Side-chain replacements in a minibinder against the toxin RelE

Target, addiction module toxin RelE: MRVISKKKLKDFWRVHPDAEQQLRAWYTKTKYAQWTTPTDVKADYRNASFIANNRVIFNIKGNNYRLVAAINYSFSVVYIRFVGTHKEYDQIDVSTV

Starting binder, 92 residues: GKFEVVEIEIDEYEEDEDNPKVDAVAFVENESKKYLLILDDDDDEEPVLEIRKGPKATYYKSKSLARKLRKLAKKDIEKFQKEAIKLVEKLQ

The predicted pose of the binder on its target:
Amino acid sequence: MRVISKKKLKDFWRVHPDAEQQLRAWYTKTKYAQWTTPTDVKADYRNASFIANNRVIFNIKGNNYRLVAAINYSFSVVYIRFVGTHKEYDQIDVSTV
Amino acid sequence: GKFEVVEIEIDEYEEDEDNPKVDAVAFVENESKKYLLILDDDDDEEPVLEIRKGPKATYYKSKSLARKLRKLAKKDIEKFQKEAIKLVEKLQ
Repeated sequence: MRVISKKKLKDFWRVHPDAEQQLRAWYTKTKYAQWTTPTDVKADYRNASFIANNRVIFNIKGNNYRLVAAINYSFSVVYIRFVGTHKEYDQIDVSTV
Repeated sequence: GKFEVVEIEIDEYEEDEDNPKVDAVAFVENESKKYLLILDDDDDEEPVLEIRKGPKATYYKSKSLARKLRKLAKKDIEKFQKEAIKLVEKLQ
């Protein structure tokens, strides 16, 4: 997939160093993934949640961190919309980020 | 047919008016064709403007154009959309 962008992940783990290893793993796996349907995503990330407006929620480092991405399967694009703690996640409207 | 921007997403990272850091996607389509413009601001690499027709990338690399579009995305979204349409029209 074309992931937009690694900068969001780097900016986040600069403040949360314990997220770096798993965010790098997520980035690498997603970059080389060929997801054409939500089923493909769920095969790689069984705990992923699918919500309105083509958002997918990934759990990073257990329940410590949440990553929200908008996925366009026709263009093979994963656009990172949000990365944060579970507390920060509870305060956003995931469908509009 | 006439191309239109049907969806746009813009993320700004820093408050630099002369060189803003921006990630952007713009979906540009007409009755028969769909394109995606990607403006990416990766810390490790130069700003990249990418135009896609589908899952395959068509690279349109121009530092000056990418910088122009980043400024427009921050300051004048209507002009950004017009420039995105012009770029897609040039591919016809």

The site on RelE has a basic region, including Arg2, Lys7, Lys8 and Lys10, and a more hydrophobic surface formed by Ile4, Phe75, Val77 and Tyr79, with Arg55 and Arg81 nearby. The starting binder covers it with four strands and their acidic loops. All structures and binding effects described here are computed predictions, not measurements. Each variant is made from, and compared with, the best design so far, called the baseline.

Variant 1. The replacement is glutamate 50 to tryptophan, in the binder's fourth strand, where Glu50 forms a salt bridge with target Arg2. For this binder, the change is predicted to hinder binding severely. No reliable bound arrangement emerges, so the new contacts are unknown. Trading a carboxylate for a bulky, neutral ring probably deprives Arg2 of a charge partner and may crowd it. The baseline stays.

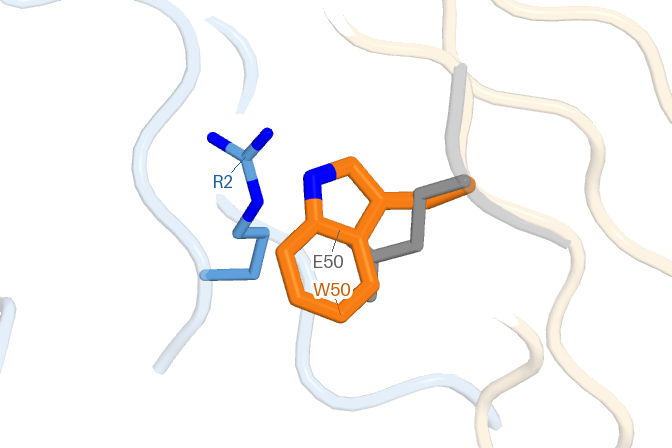
Glutamate 50 to tryptophan beside target Arg2, overlaid on the baseline pose, with the old side chain gray, the new one orange and the target blue. In every panel, a dashed line is a polar contact in that particular model; the discussion ignores those that don't recur across predictions.

Variant 2. Arginine 52 goes to asparagine, also in the fourth strand. Binder Arg52 lies against target Arg2 and Phe75 and hydrogen bonds to the Phe75 backbone, despite sharing a positive charge with Arg2. If this replacement goes ahead, the baseline is expected to remain the better binder. Asn52 only grazes Phe75, and although binder Lys34 now meets that ring, binder Leu36 loses target Val77. Arginine's reach and hydrogen bond appear to be worth more than relief from charge repulsion.

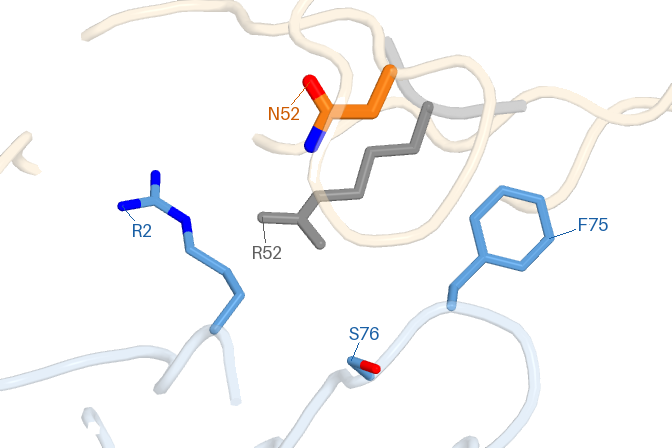
Arginine 52 to asparagine, with target Arg2, Phe75 and Ser76.

Variant 3. Aspartate 40 goes to tryptophan, in the binder loop after the third strand. Asp40 is another salt-bridge partner of target Arg2. The predicted effect on binding, judged against the baseline, is a large reduction. The complex has no dependable pose, and the variant is dropped. As at position 50, the likely cause is lost negative charge beside Arg2, added bulk, or both.

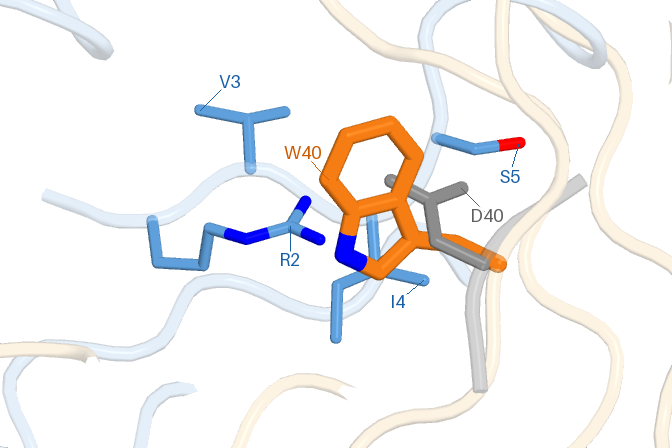
Aspartate 40 to tryptophan, overlaid on the baseline pose, near target Arg2, Val3, Ile4 and Ser5.

Variant 4. Two replacements come together: phenylalanine 27 to tyrosine and leucine 36 to arginine. In the binder's second strand, Phe27 rests on target Asn72 and Phe75; in the third, Leu36 rests on target Phe75 and Val77. RelE is predicted to associate far less readily with this variant than with the baseline. Its placement is uncertain. A hydroxyl and a positive charge may be costly to bury in this hydrophobic patch, though their effects cannot be separated. Neither is kept.

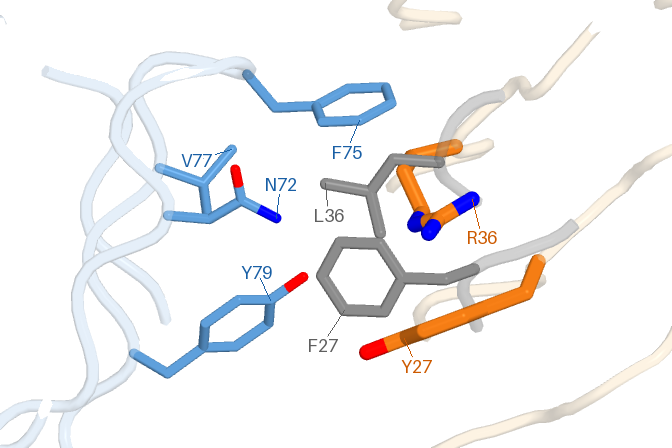
Leucine 36 to arginine and phenylalanine 27 to tyrosine, with target Asn72, Phe75, Val77 and Tyr79.

Variant 5. Glycine 54 goes to leucine, in a binder loop that brushes target Ser74 and Phe75. For this binder, leucine here is computed to weaken binding greatly, and no convincing complex results. Glycine allows backbone angles and close approaches that other residues do not, so the loop may depend on having no side chain here. Gly54 stays.

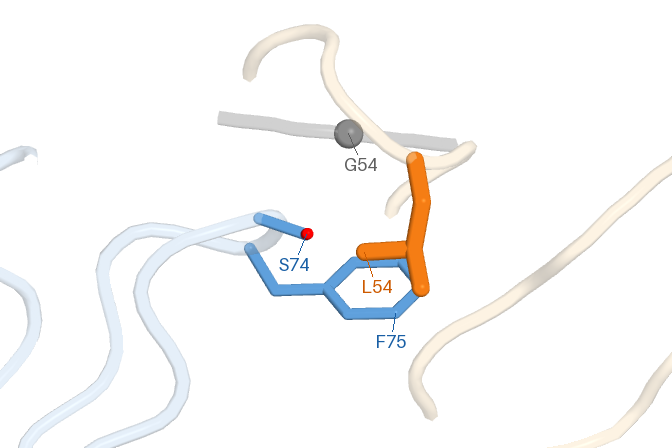
Glycine 54 to leucine, overlaid on the baseline pose, beside target Ser74 and Phe75.

Variant 6. Lysine 34 goes to threonine and glutamate 50 to proline. Binder Lys34, in the third strand, makes only marginal contact with target Phe75, while Glu50 pairs with target Arg2. With both in place, the baseline is predicted to be the better binder by a wide margin. The variant has no trustworthy pose and is set aside. Proline removes the charge, as tryptophan did, and lacks the backbone NH used in strand pairing. That makes it a plausible cause, although Thr34 may contribute.

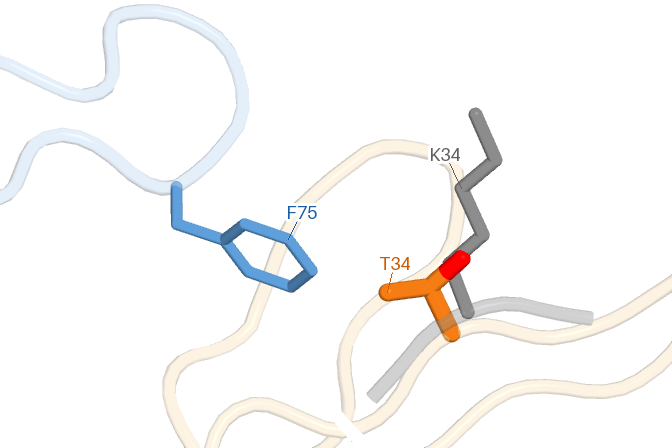
Lysine 34 to threonine, overlaid on the baseline pose, beside target Phe75.

Variant 7. Glutamate 9 goes to leucine and alanine 24 to lysine. In the binder's first strand, Glu9 lies on target Tyr79 and forms a salt bridge with target Arg81; Ala24, in the second, just reaches Tyr79. The modelled effect on binding is a reduction. Leu9 keeps the Tyr79 contact but cannot pair with Arg81, Lys24 stays peripheral, and binder Asp11 loses a hydrogen bond to Tyr79. Both replacements make the binder less negative, which probably suits this basic target poorly. The baseline is unchanged.

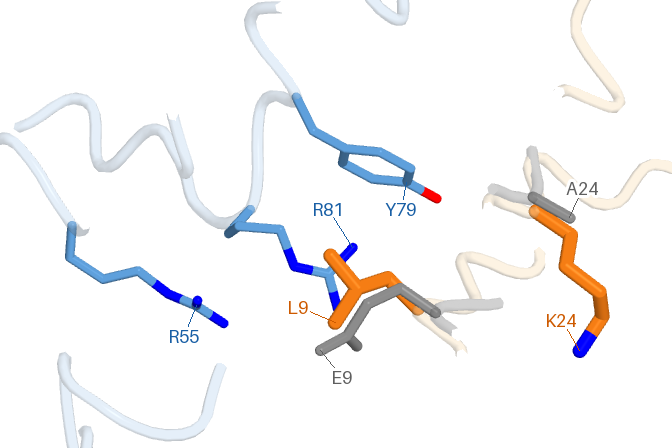
Glutamate 9 to leucine and alanine 24 to lysine, with target Arg55, Tyr79 and Arg81.

Variant 8. Alanine 57 goes to proline, in the binder loop after the fourth strand. Ala57 has no persistent contact with the target. RelE is predicted to associate more readily with this variant than with the baseline. Pro57 makes no lasting contact either, and the salt bridge from binder Asp44 to target Lys10 disappears, so the contacts do not explain the gain. Proline may stiffen the loop in a useful shape. This variant becomes the baseline.

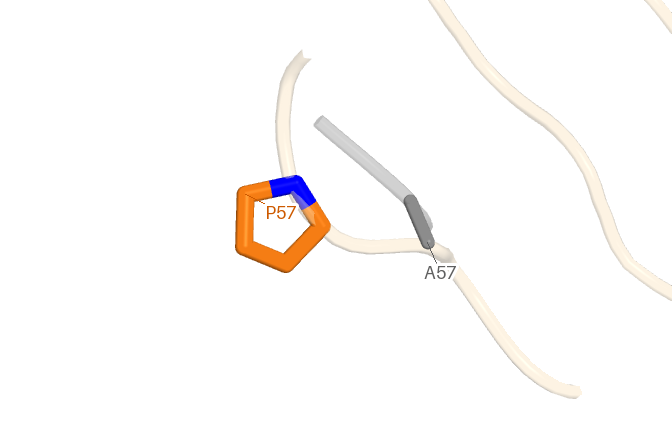
Alanine 57 to proline, with no target residue near enough to be drawn.

Variant 9. Tyrosine 13 goes to tryptophan, in the binder loop after the first strand, where Tyr13 lies along target Lys7 and Lys8. For this binder, the larger ring is predicted to hinder binding strongly. Trp13 retains only Lys7. Binder Asp11 loses its hydrogen bond to target Tyr79 and its salt bridge to target Arg81, and binder Glu9 comes off Tyr79. New links, including binder Asp43 to target Lys10, apparently cannot offset this disturbance of the first strand. Tyr13 is retained.

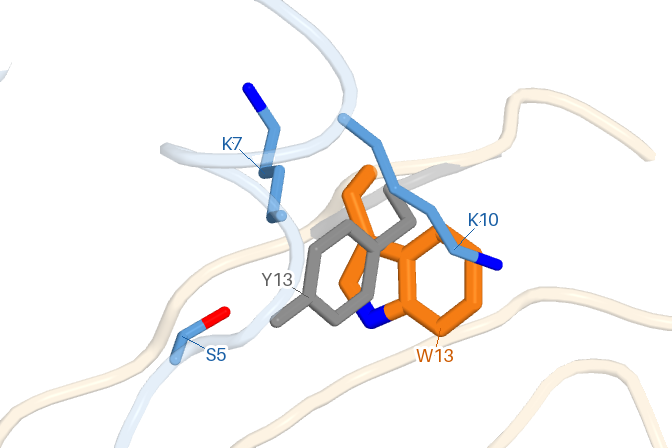
Tyrosine 13 to tryptophan, with the baseline binder overlaid on the new pose, near target Ser5, Lys7 and Lys10.

Variant 10. Tyrosine 35 goes to phenylalanine and proline 55 to histidine. Binder Tyr35, in the third strand, skims target Phe75, and the loop residue Pro55 skims target Ser74, Phe75 and Ser76. If the pair goes ahead, the baseline is expected to bind better. Phe35 remains marginal and His55 grazes only Ser76. Binder Arg52 loses its packing and hydrogen bond with Phe75, while binder Val6 and Glu7 pick up target Phe75 and Asn72, respectively. A looser loop could displace Arg52, but neither replacement is tested alone. Both are discarded.

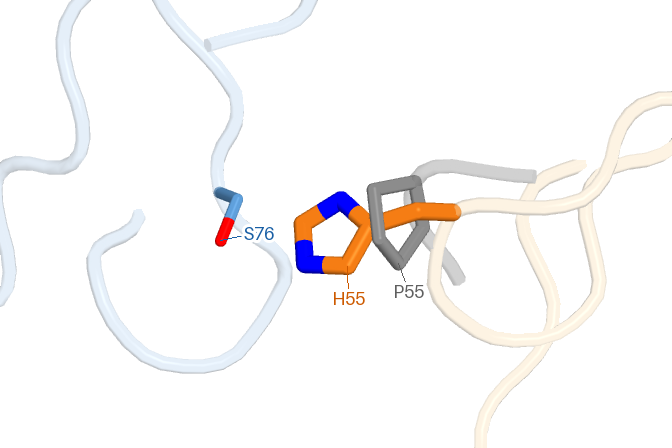
Proline 55 to histidine beside target Ser76, with the baseline binder overlaid on the new pose.

Variant 11. Glutamate 9 goes to tyrosine and arginine 52 to serine. In this baseline, binder Glu9 contacts target Tyr79 and forms a salt bridge with target Arg81, while binder Arg52 engages target Arg2 and Phe75. The computed effect on binding is a steep reduction. Tyr9 lies against Tyr79 and Arg81 and hydrogen bonds to target Arg55, but offers no charge. Ser52 hardly reaches Phe75, and binder Ile38 loses target Ile4. The losses resemble those in variants 2 and 7, so both positions may contribute. The baseline stands.

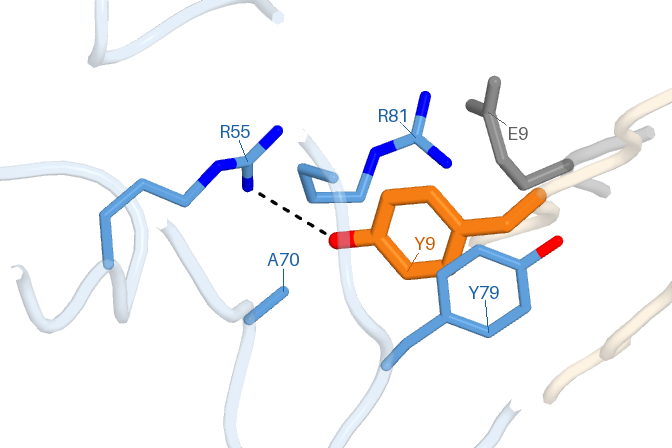
Glutamate 9 to tyrosine, with target Arg55, Ala70, Tyr79 and Arg81.

Variant 12. Valine 25 goes to glutamine and glycine 54 to arginine. Binder Val25, in the second strand, sits against target Tyr79, and Gly54 passes close to target Ser74 and Phe75. RelE is predicted to associate much less readily with this variant, which yields no credible pose and is not kept. The result fits the idea from variant 5 that position 54 tolerates large side chains poorly, though a polar amide against the Tyr79 ring could also be costly.

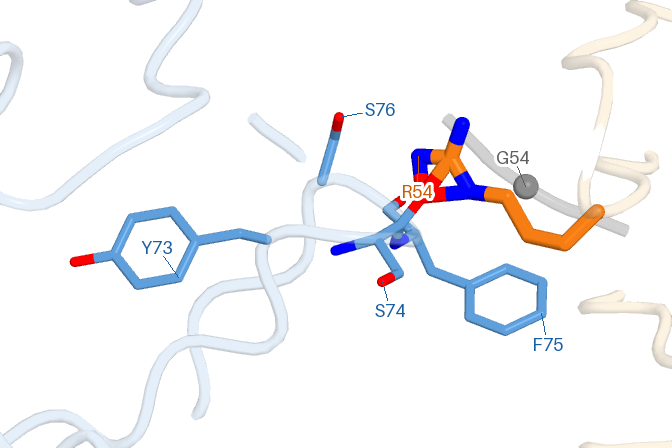
Glycine 54 to arginine, with target Tyr73, Ser74, Phe75 and Ser76.

Variant 13. Leucine 36 goes to phenylalanine, at the binder's third-strand contact with target Phe75 and Val77. For this binder, the replacement is predicted to impair binding greatly. Phe36 still touches both residues, but binder Arg52 no longer packs against Phe75. Hydrophobicity alone seems insufficient: the larger, flatter side chain probably fits poorly and disturbs its neighbours. Leu36 stays.

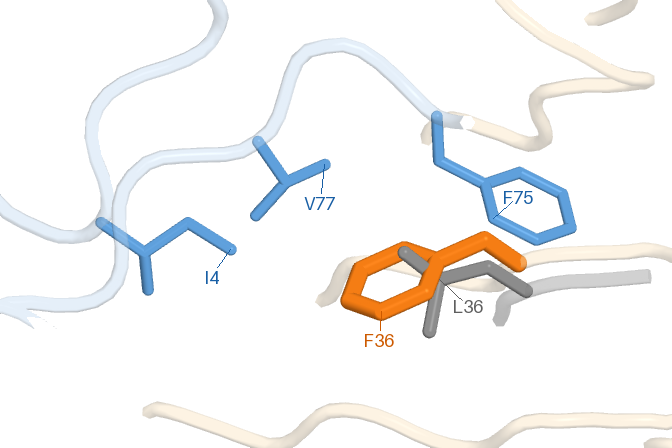
Leucine 36 to phenylalanine, with target Ile4, Phe75 and Val77.

Variant 14. Isoleucine 10 goes to arginine and aspartate 41 to alanine. Binder Ile10, in the first strand, lightly touches target Tyr79, and Asp41, in an acidic loop, lightly touches target Lys7. With these replacements, the variant is expected to outperform the baseline as a binder. Arg10 remains at the fringe of target Tyr79 and Arg81, whereas Ala41 settles against Lys7. Binder Glu9 gains a salt bridge with target Arg55, binder Asp11 a backbone hydrogen bond with Tyr79, and binder Tyr13 a hydrogen bond with target Lys8; binder Phe27 loses target Asn72. Better seating of the first strand and loop may outweigh the reduced negative charge, but the credit belongs to the pair. Both enter the new baseline.

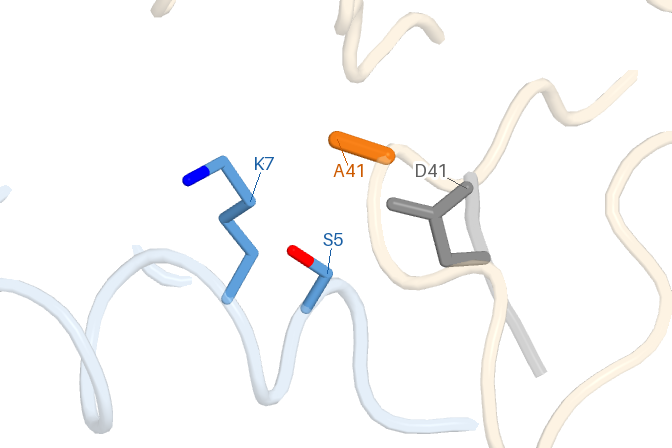
Aspartate 41 to alanine near target Ser5 and Lys7, with the previous baseline binder overlaid on the new pose.

Variant 15. Aspartate 43 goes to glutamate, in the same binder loop. In the current baseline, Asp43 has no stable target contact. The predicted effect on binding is a reduction. Glu43 reaches target Lys6 and forms a salt bridge, but binder Tyr13 loses its hydrogen bond to target Lys8, binder Asp23 its packing with target Tyr79, and binder Asp40 its packing with target Arg2. The new ion pair may pull the binder out of a better fit. Asp43 is retained.

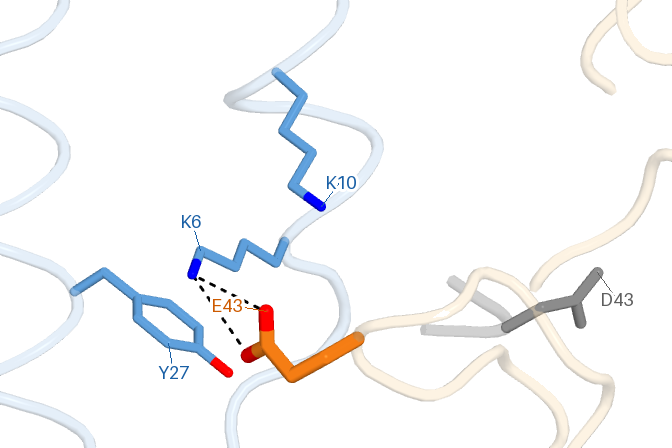
Aspartate 43 to glutamate, with the baseline binder overlaid on the new pose, near target Lys6, Lys10 and Tyr27.

Variant 16. Glutamine 81 goes to lysine, in the binder's second helix, where it has no regular contact with RelE. The target is predicted to associate about as readily with this variant as with the baseline. Lys81 also stays off the interface, which probably explains the tolerance, although binder Glu46 loses a salt bridge with target Arg2. The replacement is not carried forward.

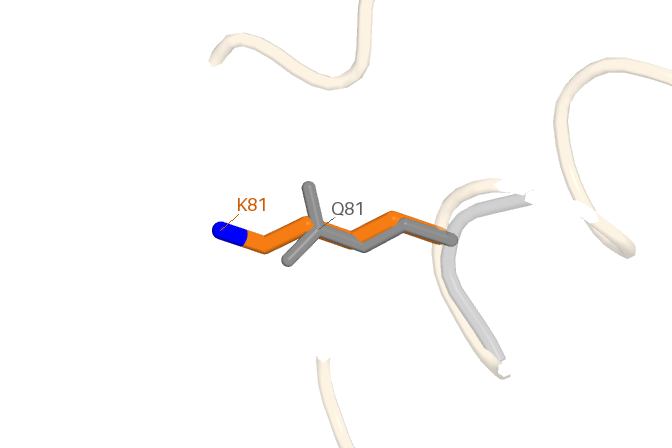
Glutamine 81 to lysine, with no target residue within drawing range.

The best design is variant 14, which combines alanine 57 to proline, isoleucine 10 to arginine and aspartate 41 to alanine. It is predicted to bind far better than the starting design, with a confidently modelled interface.

Final binder: GKFEVVEIERDEYEEDEDNPKVDAVAFVENESKKYLLILDADDDEEPVLEIRKGPKPTYYKSKSLARKLRKLAKKDIEKFQKEAIKLVEKLQ

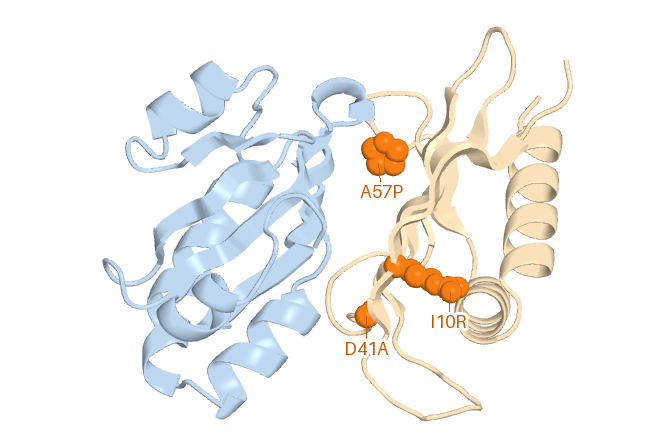
The whole final complex, with RelE pale blue, the binder pale orange and the side chains that differ from the start as orange spheres.

The predictions favor well-placed acidic side chains against RelE's basic residues: binder Asp40 and Glu50 at target Arg2, and binder Glu9 and Asp11 at target Arg55, Arg81 and Lys8. They favor a closely fitted hydrophobic centre, with binder Leu36 and Phe27 on target Phe75 and binder Val25 on target Tyr79, although positions 25 and 27 are only tested in pairs. Untested but present in both the starting and final models are binder Ile38 on target Ile4 and the backbone hydrogen bond from binder Asp23 to Tyr79. Around the edges, the binder does best with tyrosine at 13, a long arginine at 52 reaching the Phe75 backbone, glycine at 54, proline at 57, and Arg10 together with Ala41.

The predictions argue against larger rings at binder positions 13 and 36, bulky neutral replacements for the acids facing Arg2, shortening Arg52 and adding bulk at 54. They also discourage judging a replacement by its own new contact, since a salt bridge gained in one place can come with a poorer fit across the rest of the site.